# Nanobody variants against an archaeal inosine-5'-monophosphate dehydrogenase

The starting design is a 117-residue nanobody (VHH) that sits on a largely helical patch of an archaeal inosine-5'-monophosphate dehydrogenase. All structures and binding changes described here are computational predictions, not experimental observations.

Target sequence: MSAMKVRDLMSYPIATVCPEATVLEAIRRMVGEKKGSVLVARDGLLKECMGIVTTSQIFQKVFARGLDPASVAVSEIMTVAPLISIDLDASTSDAAELMLRHNIRRLPVVAEGALVGIVTSKDLLACVR

Starting binder sequence: EVQLVESGGGLVQPGRSLTLSCAASGFTVSSALMGWYRQAPGKQRELVAAIVLDVALYADSVKGRFTISRDNAKNSIYLQMNSLRPEDTALYYCAARRLGSSDGFYWGQGTQVTVSS

The two are predicted to dock like this:
Amino acid sequence: MSAMKVRDLMSYPIATVCPEATVLEAIRRMVGEKKGSVLVARDGLLKECMGIVTTSQIFQKVFARGLDPASVAVSEIMTVAPLISIDLDASTSDAAELMLRHNIRRLPVVAEGALVGIVTSKDLLACVR
Amino acid sequence: EVQLVESGGGLVQPGRSLTLSCAASGFTVSSALMGWYRQAPGKQRELVAAIVLDVALYADSVKGRFTISRDNAKNSIYLQMNSLRPEDTALYYCAARRLGSSDGFYWGQGTQVTVSS
């Protein structure tokens, strides 16, 4: 991995939905933002992130179970905070290590106690090019 | 009346491709969660791919090899299956769940895909 910082590769602004939002609403937000995940936060306050919902969770917990995404709240399937996250100024090598250690492909990025972005394994692969 | 009619199954050699089609009637595919499921002999039926609001999702076992798509003008969905393996042998079903409806899932009768030498 290169010596680049997480801030150099992360995606921002963060896409969010309220915890009461349906999975269908989360899908709409993912499509609109061209993202594979959304953060769950009340009233759009990123400092109080409650969780994250990914396309893989939607597949496994909603579609594979035959549930209607219009009838499932994101809070029912999300990965609940505190999330495994990484500092804005951490190296991309640190990000890669966390992803491998925890078998995850996305890391919320934190600065001064606030969520400011997301970095993905795809972002890290673009660095290696 | 809601109907789903699958076609395109058959016998193919490993490494080859097939395209499955599912024609829907009685509802609009763009207003539904649409999916392909499969059931191999002696195994439980499993979700292979799903599409809703142009978001496509896949089982890990088929990622990179299978592509689901939707054609709203033909009211149909498709499953492009590349690099087929013997493990992909199964009866493939088209399924639909109308968004915002209490109807549950609708199922087609299935189309057989057999991958062998």
């Amino acid at each position: 991995m290169s010596a680049m910082k997480v801030r150099d590769l992360m995606s921002y602004p963060i896409a969010t939905v309220c915890p009461e939002a349906t999975v269908l609403e989360a899908i709409r937000r993912m499509v609109g933002e061209k993202k594979g995940s959304v953060l769950v936060a009340r009233d759009g306050l990123l400092k109080e992130c409650m969780g994250i919902v990914t396309t893989s969770q939607i597949f496994q917990k909603v579609f594979a179970r035959g549930l209607d995404p219009a009838s499932v709240a994101v809070s029912e399937i999300m990965t609940v905070a505190p999330l495994i996250s990484i500092d804005l100024d951490a190296s991309t090598s640190d990000a890669a290590e966390l992803m491998l250690r925890h078998n995850i492909r996305r890391l919320p990025v934190v600065a001064e106690g606030a969520l400011v972005g997301i970095v993905t394994s795809k972002d890290l692969l673009a660095c290696v090019r | 009346e809601v109907q789903l009619v699958e076609s395109g199954g058959g016998l193919v050699q490993p490494g080859r491709s097939l395209t499955l089609s599912c024609a829907a009637s009685g509802f609009t595919v763009s207003s539904a969660l649409m999916g392909w499921y499969r059931q191999a002999p002696g195994k439980q039926r499993e979700l292979v791919a799903a599409i809703v609001l142009d978001v496509a999702l896949y089982a890990d076992s088929v990622k990179g090899r299978f592509t689901i798509s939707r054609d709203n003008a033909k009211n149909s969905i498709y499953l492009q299956m590349n690099s087929l393996r013997p493990e992909d042998t199964a009866l493939y079903y088209c399924a639909a769940r109308r968004l915002g409806s209490s109807d549950g899932f609708y199922w087609g009768q299935g189309t057989q895909v057999t991958v062998s030498s």

Numbering is sequential along each chain and follows no antibody scheme. Binder L33 (CDR1), L47 (framework) and A50, V52 and L57 (CDR2) surround target F63, whose backbone hydrogen-bonds to binder Y37. CDR2 also covers target L24, I27, R28, V31, T55, I58 and F59. In CDR3, R97 forms a salt bridge with target D68, L99 lies against target L24 and P69, and F105 rests on target G66.

## Trial 1. G100Y/F105Y

The G100Y/F105Y variant is predicted to associate far more readily than the starting design. Binder G100 grazes target D68 and A70, whereas Y100 grazes target R28. Binder position 105 trades packing on target G66 for a faint contact with F63, and binder L33 leaves target P69. These contacts do not explain the gain, and neither mutation can be credited alone. Both carry forward in the current lead.

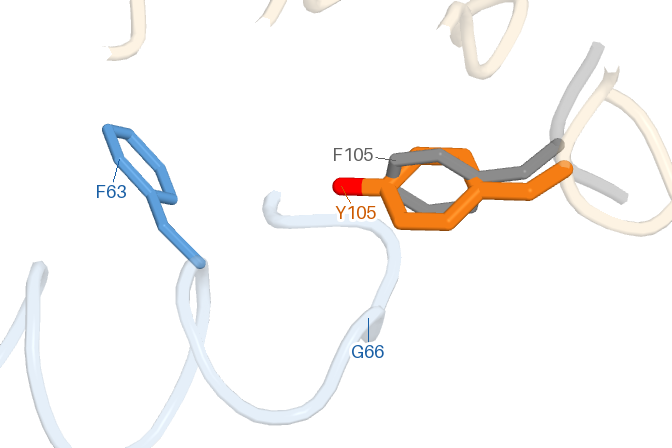
F105Y beside target F63 and G66, with the old side chain gray, the new one orange and target residues blue. Dashes in these pictures mark polar contacts in a single prediction; the discussion ignores those that don't recur across predictions.

## Trial 2. Y100M/Y105N

Y100M/Y105N greatly weakens predicted binding. In the current lead, binder Y100 and Y105 only brush target R28 and F63, respectively, yet the variant cannot be placed reliably. Losing one or both aromatic rings may matter more than those light contacts suggest.

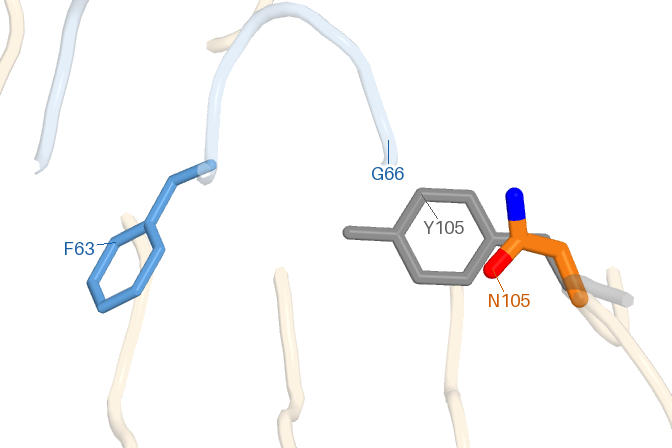
Y105N laid onto the earlier design's pose, with target F63 and G66.

## Trial 3. L99H/Y100N

The L99H/Y100N variant is expected to bind far worse. Binder L99 and Y100 lightly touch target L24 and R28, respectively, and their replacements yield no dependable pose. The more polar pair may suit this partly hydrophobic surface poorly.

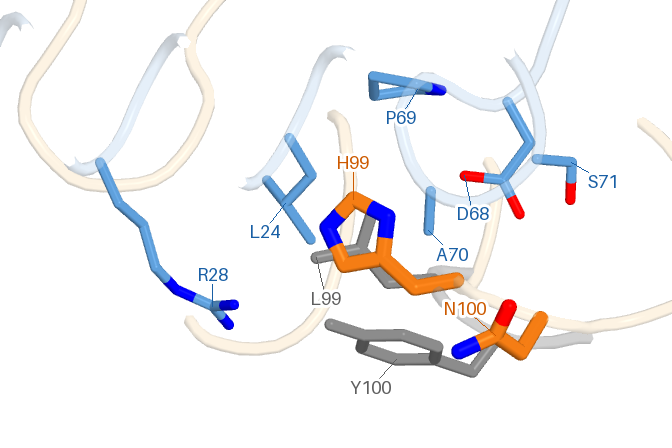
L99H/Y100N near target L24, R28, D68, P69 and A70.

## Trial 4. A56T/Y105P

For A56T/Y105P, the computed effect on binding is strongly unfavorable. Binder A56 has no stable target contact, Y105 skims target F63, and the variant's placement is uncertain. Proline removes the aromatic ring and could distort CDR3, but the threonine may also contribute.

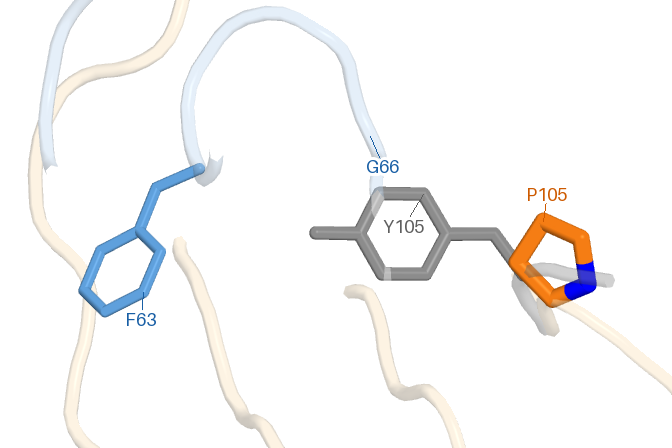
Y105P laid onto the earlier design's pose, with target F63 and G66.

## Trial 5. Y100A

With Y100A applied, predicted binding is sharply reduced. Alanine removes the phenol group of binder Y100, a residue that brushes target R28, and no trustworthy pose remains. This single mutation shows that the tyrosine matters in the model, although its faint contact does not explain why.

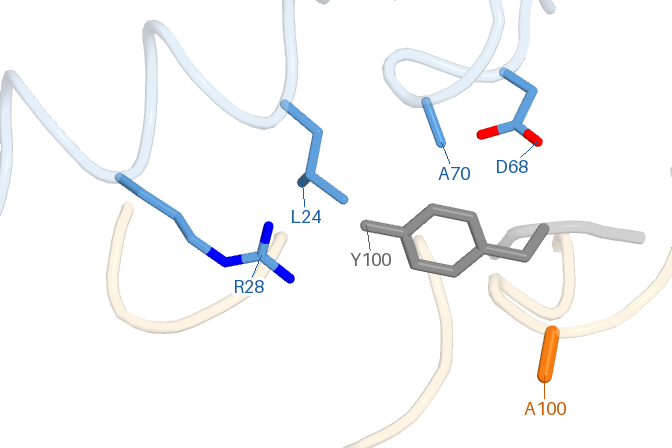
Y100A laid onto the earlier design's pose, with target L24, R28, D68 and A70.

## Trial 6. L53W/Y100Q

The L53W/Y100Q variant is modelled as associating far less readily than the current lead. Binder L53 only grazes target I27, whereas W53 packs against target L24 and R28. Binder Q100 exchanges the tyrosine's light touch on target R28 for a backbone hydrogen bond to D68. The new contacts may fail to offset the lost tyrosine, or the bulky tryptophan may carry its own cost.

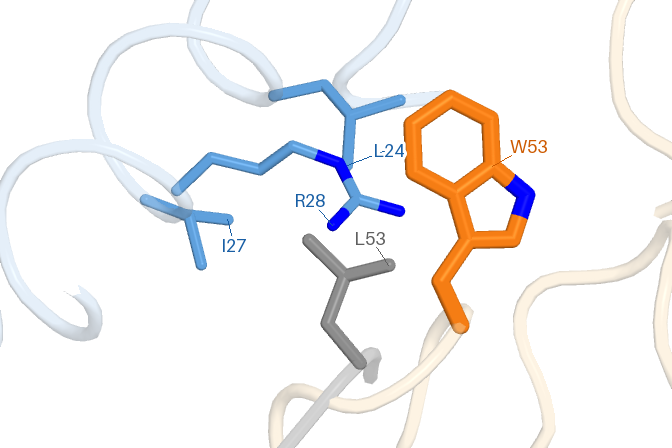
L53W near target L24, I27 and R28.

## Trial 7. V55Y/A59I

V55Y/A59I has essentially no effect on predicted binding and is not kept. Binder V55 lacks a steady contact in the current lead, while Y55 reaches target K35, G36 and T55 and hydrogen-bonds to the G36 backbone. Binder position 59 loses its slight contact with target F59.

Elsewhere, target F59 exchanges binder L47 for V52, binder L57 moves from target T55 to Q60, and binder L99 gains target I27. Gains and losses may simply cancel.

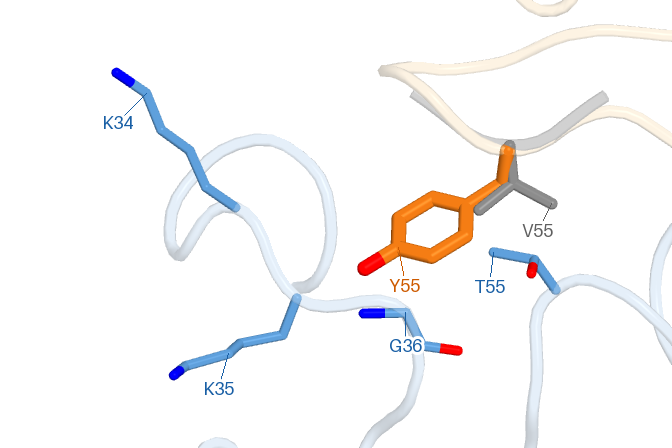
V55Y with target K34, K35, G36 and T55, the old binder laid onto the new pose.

## Trial 8. V55L

The V55L variant is predicted to bind better and becomes the current lead. Where valine has no steady partner, binder L55 packs against target I27. Leucine is one carbon longer, which plausibly lets it reach this aliphatic side chain on the target helix.

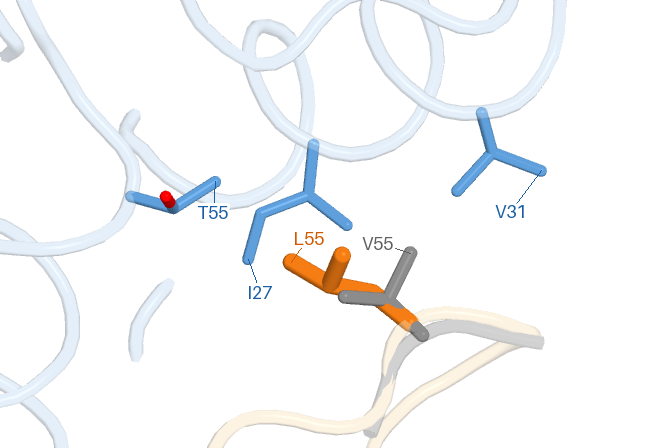
V55L near target I27, V31 and T55.

## Trial 9. L55Y/S101R

The prediction for L55Y/S101R is unfavorable. The binder adopts a different pose, in which position 55 leaves target I27 for K35, G36 and T55 and hydrogen-bonds to the G36 backbone. Binder position 101 stays peripheral, brushing target L24 and R28 instead of D68. The lost leucine packing is a plausible cause, though this pair does not isolate it.

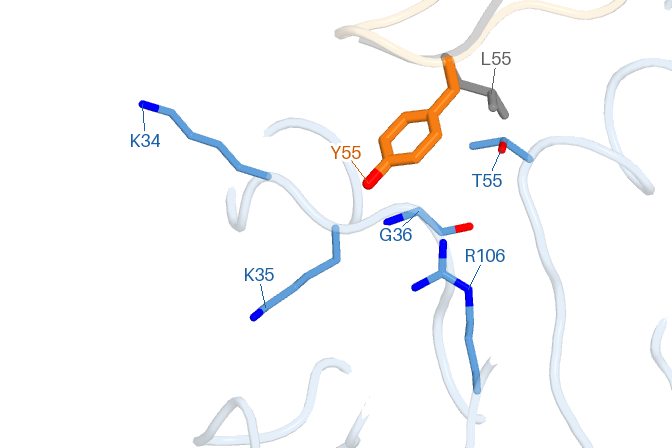
L55Y with target K35, G36 and T55, the old binder laid onto the new pose.

## Trial 10. L33A

With L33A applied, modelled binding is reduced. Binder A33 still meets target F63, as leucine does, but presumably covers less of the ring. Binder R97 also loses the hydrogen bond it makes to the target G66 backbone in the current lead, while binder L55 gains target T55.

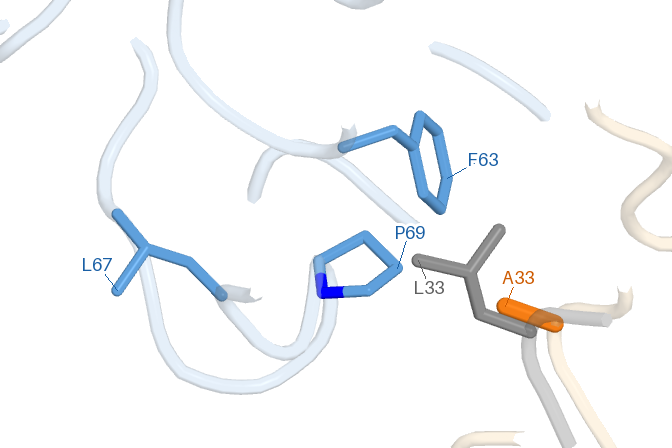
L33A near target F63, L67 and P69.

## Trial 11. L55Y

The L55Y variant is expected to associate less readily than the current lead. The pose again changes, with binder Y55 abandoning target I27 for K35, G36 and T55 and bonding to the G36 backbone. Tyrosine is thus costly even without S101R, suggesting that a compact aliphatic contact is worth more here than a broader, more polar one.

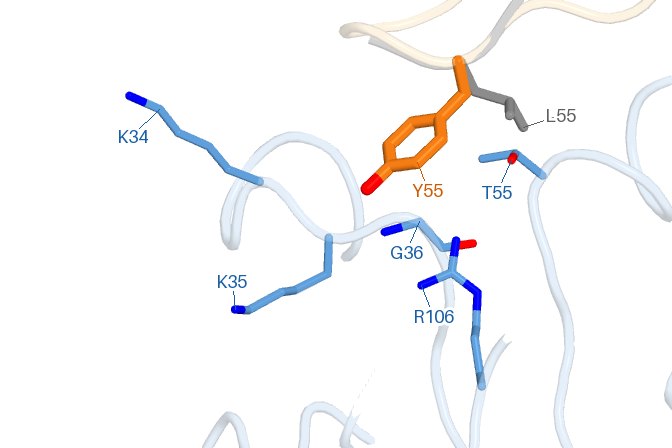
L55Y with target K34, K35, G36, T55 and R106, the old binder laid onto the new pose.

## Trial 12. L33Y/R98E

L33Y/R98E weakens computed binding. Binder position 33 stays on target F63, while position 98 loses a marginal contact with target D68, whose charge glutamate could repel. Binder A50, L53 and L57 lose packing on target F63, L24 and I58, respectively. In exchange, binder R97 forms a salt bridge with target D68, Y100 hydrogen-bonds to target R28 and L55 meets target T55, apparently without making up the loss.

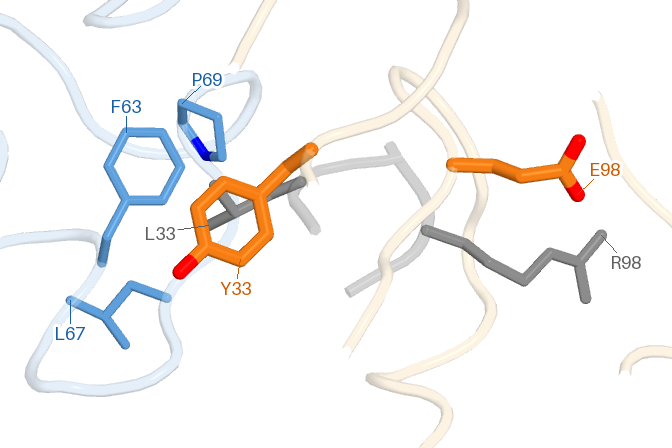
L33Y/R98E with target F63, L67 and P69.

## Trial 13. L33H/Y100D

The L33H/Y100D variant is predicted to bind far worse. Binder H33 keeps target F63 and adds P69. In the current lead, binder Y100 packs against target L24 and A70 and makes a backbone hydrogen bond to D68, whereas D100 holds no stable contact. Binder Y37 and R97 also lose their hydrogen bonds to the target backbone. Aspartate seems ill suited to a nonpolar site beside an acidic residue, although histidine may share the blame.

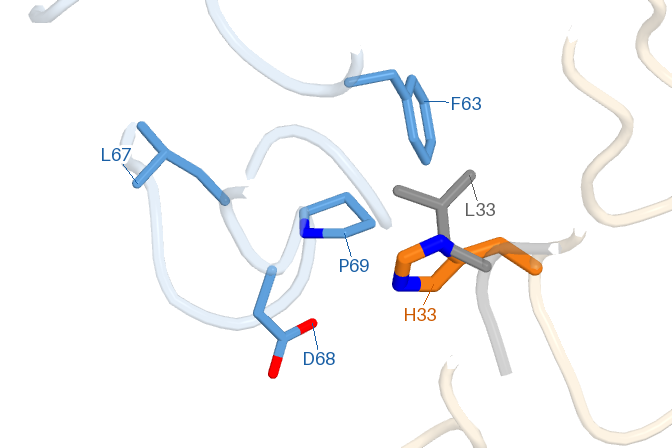
L33H near target F63, L67, D68 and P69.

## Trial 14. Y105M

For Y105M, the modelled effect on binding is strongly unfavorable. Binder Y105 rests on target G66, whereas M105 lies against target D68 in a shifted pose. Binder A50 and V52 lose target F63, and V52 also loses target I27, despite new contacts for binder L53 and R97. A flat ring against the exposed glycine backbone may help keep the binder aligned.

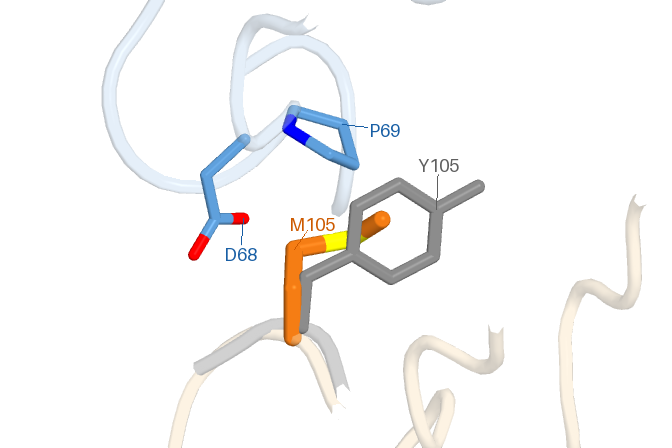
Y105M with target D68 and P69, the old binder laid onto the new pose.

## Trial 15. L99S

With L99S applied, predicted binding falls steeply. Binder L99 spans target L24 and P69, but the small, polar serine holds neither. Binder Y37 and R97 lose their hydrogen bonds to the target backbone, and binder L53 leaves target L24. Leucine therefore appears to be a hydrophobic anchor that supports other contacts.

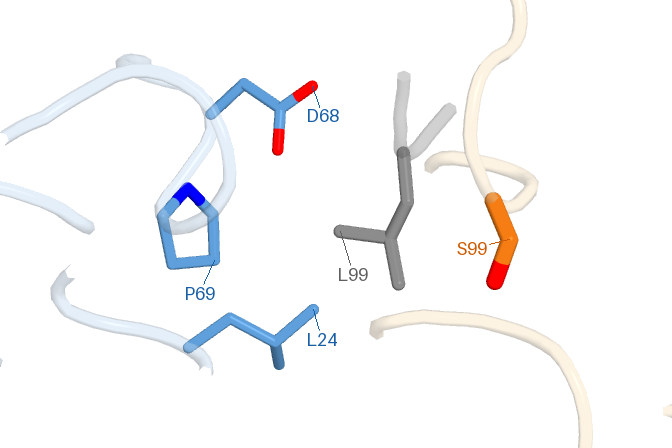
L99S near target L24, D68 and P69.

## Trial 16. L33Y

The L33Y variant is computed to associate less readily than the current lead. Binder Y33 keeps the leucine's contact with target F63, and the surrounding changes of trial 12 recur without R98E: polar contacts appear while binder A50, L53 and L57 lose packing. The larger ring probably crowds the cluster around target F63.

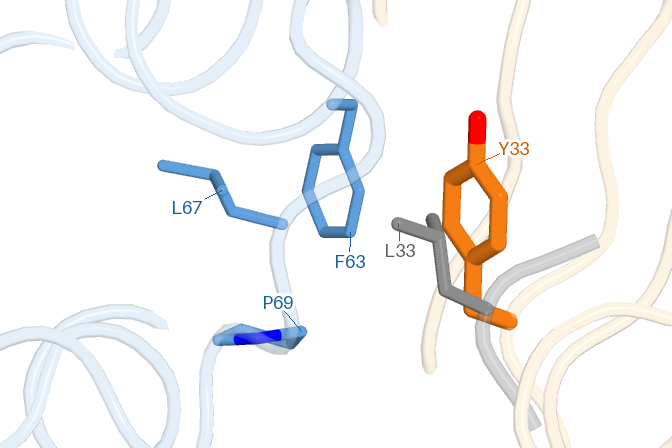
L33Y near target F63, L67 and P69.

## Final design and target preferences

The best design is the trial 8 variant, V55L/G100Y/F105Y relative to the start. It is predicted to bind far better than the starting design, and its interface is modelled with moderate confidence.

Final binder sequence: EVQLVESGGGLVQPGRSLTLSCAASGFTVSSALMGWYRQAPGKQRELVAAIVLDLALYADSVKGRFTISRDNAKNSIYLQMNSLRPEDTALYYCAARRLYSSDGYYWGQGTQVTVSS

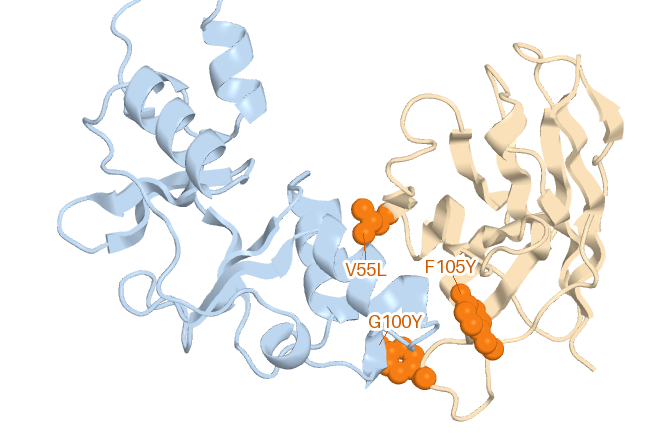
The final complex, with the target pale blue, the binder pale orange and the V55L/G100Y/F105Y side chains as orange spheres.

The predictions favor a binder that encloses target F63 and F59 with small to medium nonpolar side chains. Binder L33, L47, A50, V52, L57 and A59 provide this surface, supported by the Y37 hydrogen bond, though most of these positions are not varied here. Leucine is preferred at binder position 33 over both the smaller alanine and the larger tyrosine, and at position 55, facing target I27, over valine and tyrosine.

In CDR3, the predictions favor leucine at 99 against target L24 and P69, tyrosine at 100 against target L24 and A70, and tyrosine at 105 over target G66. They disfavor small or polar replacements at 99 and loss of the aromatic ring at 100 or 105. They also argue against trading nonpolar packing for polar bonds, since the salt bridge from binder R97 to target D68 appears in several variants predicted to bind more weakly.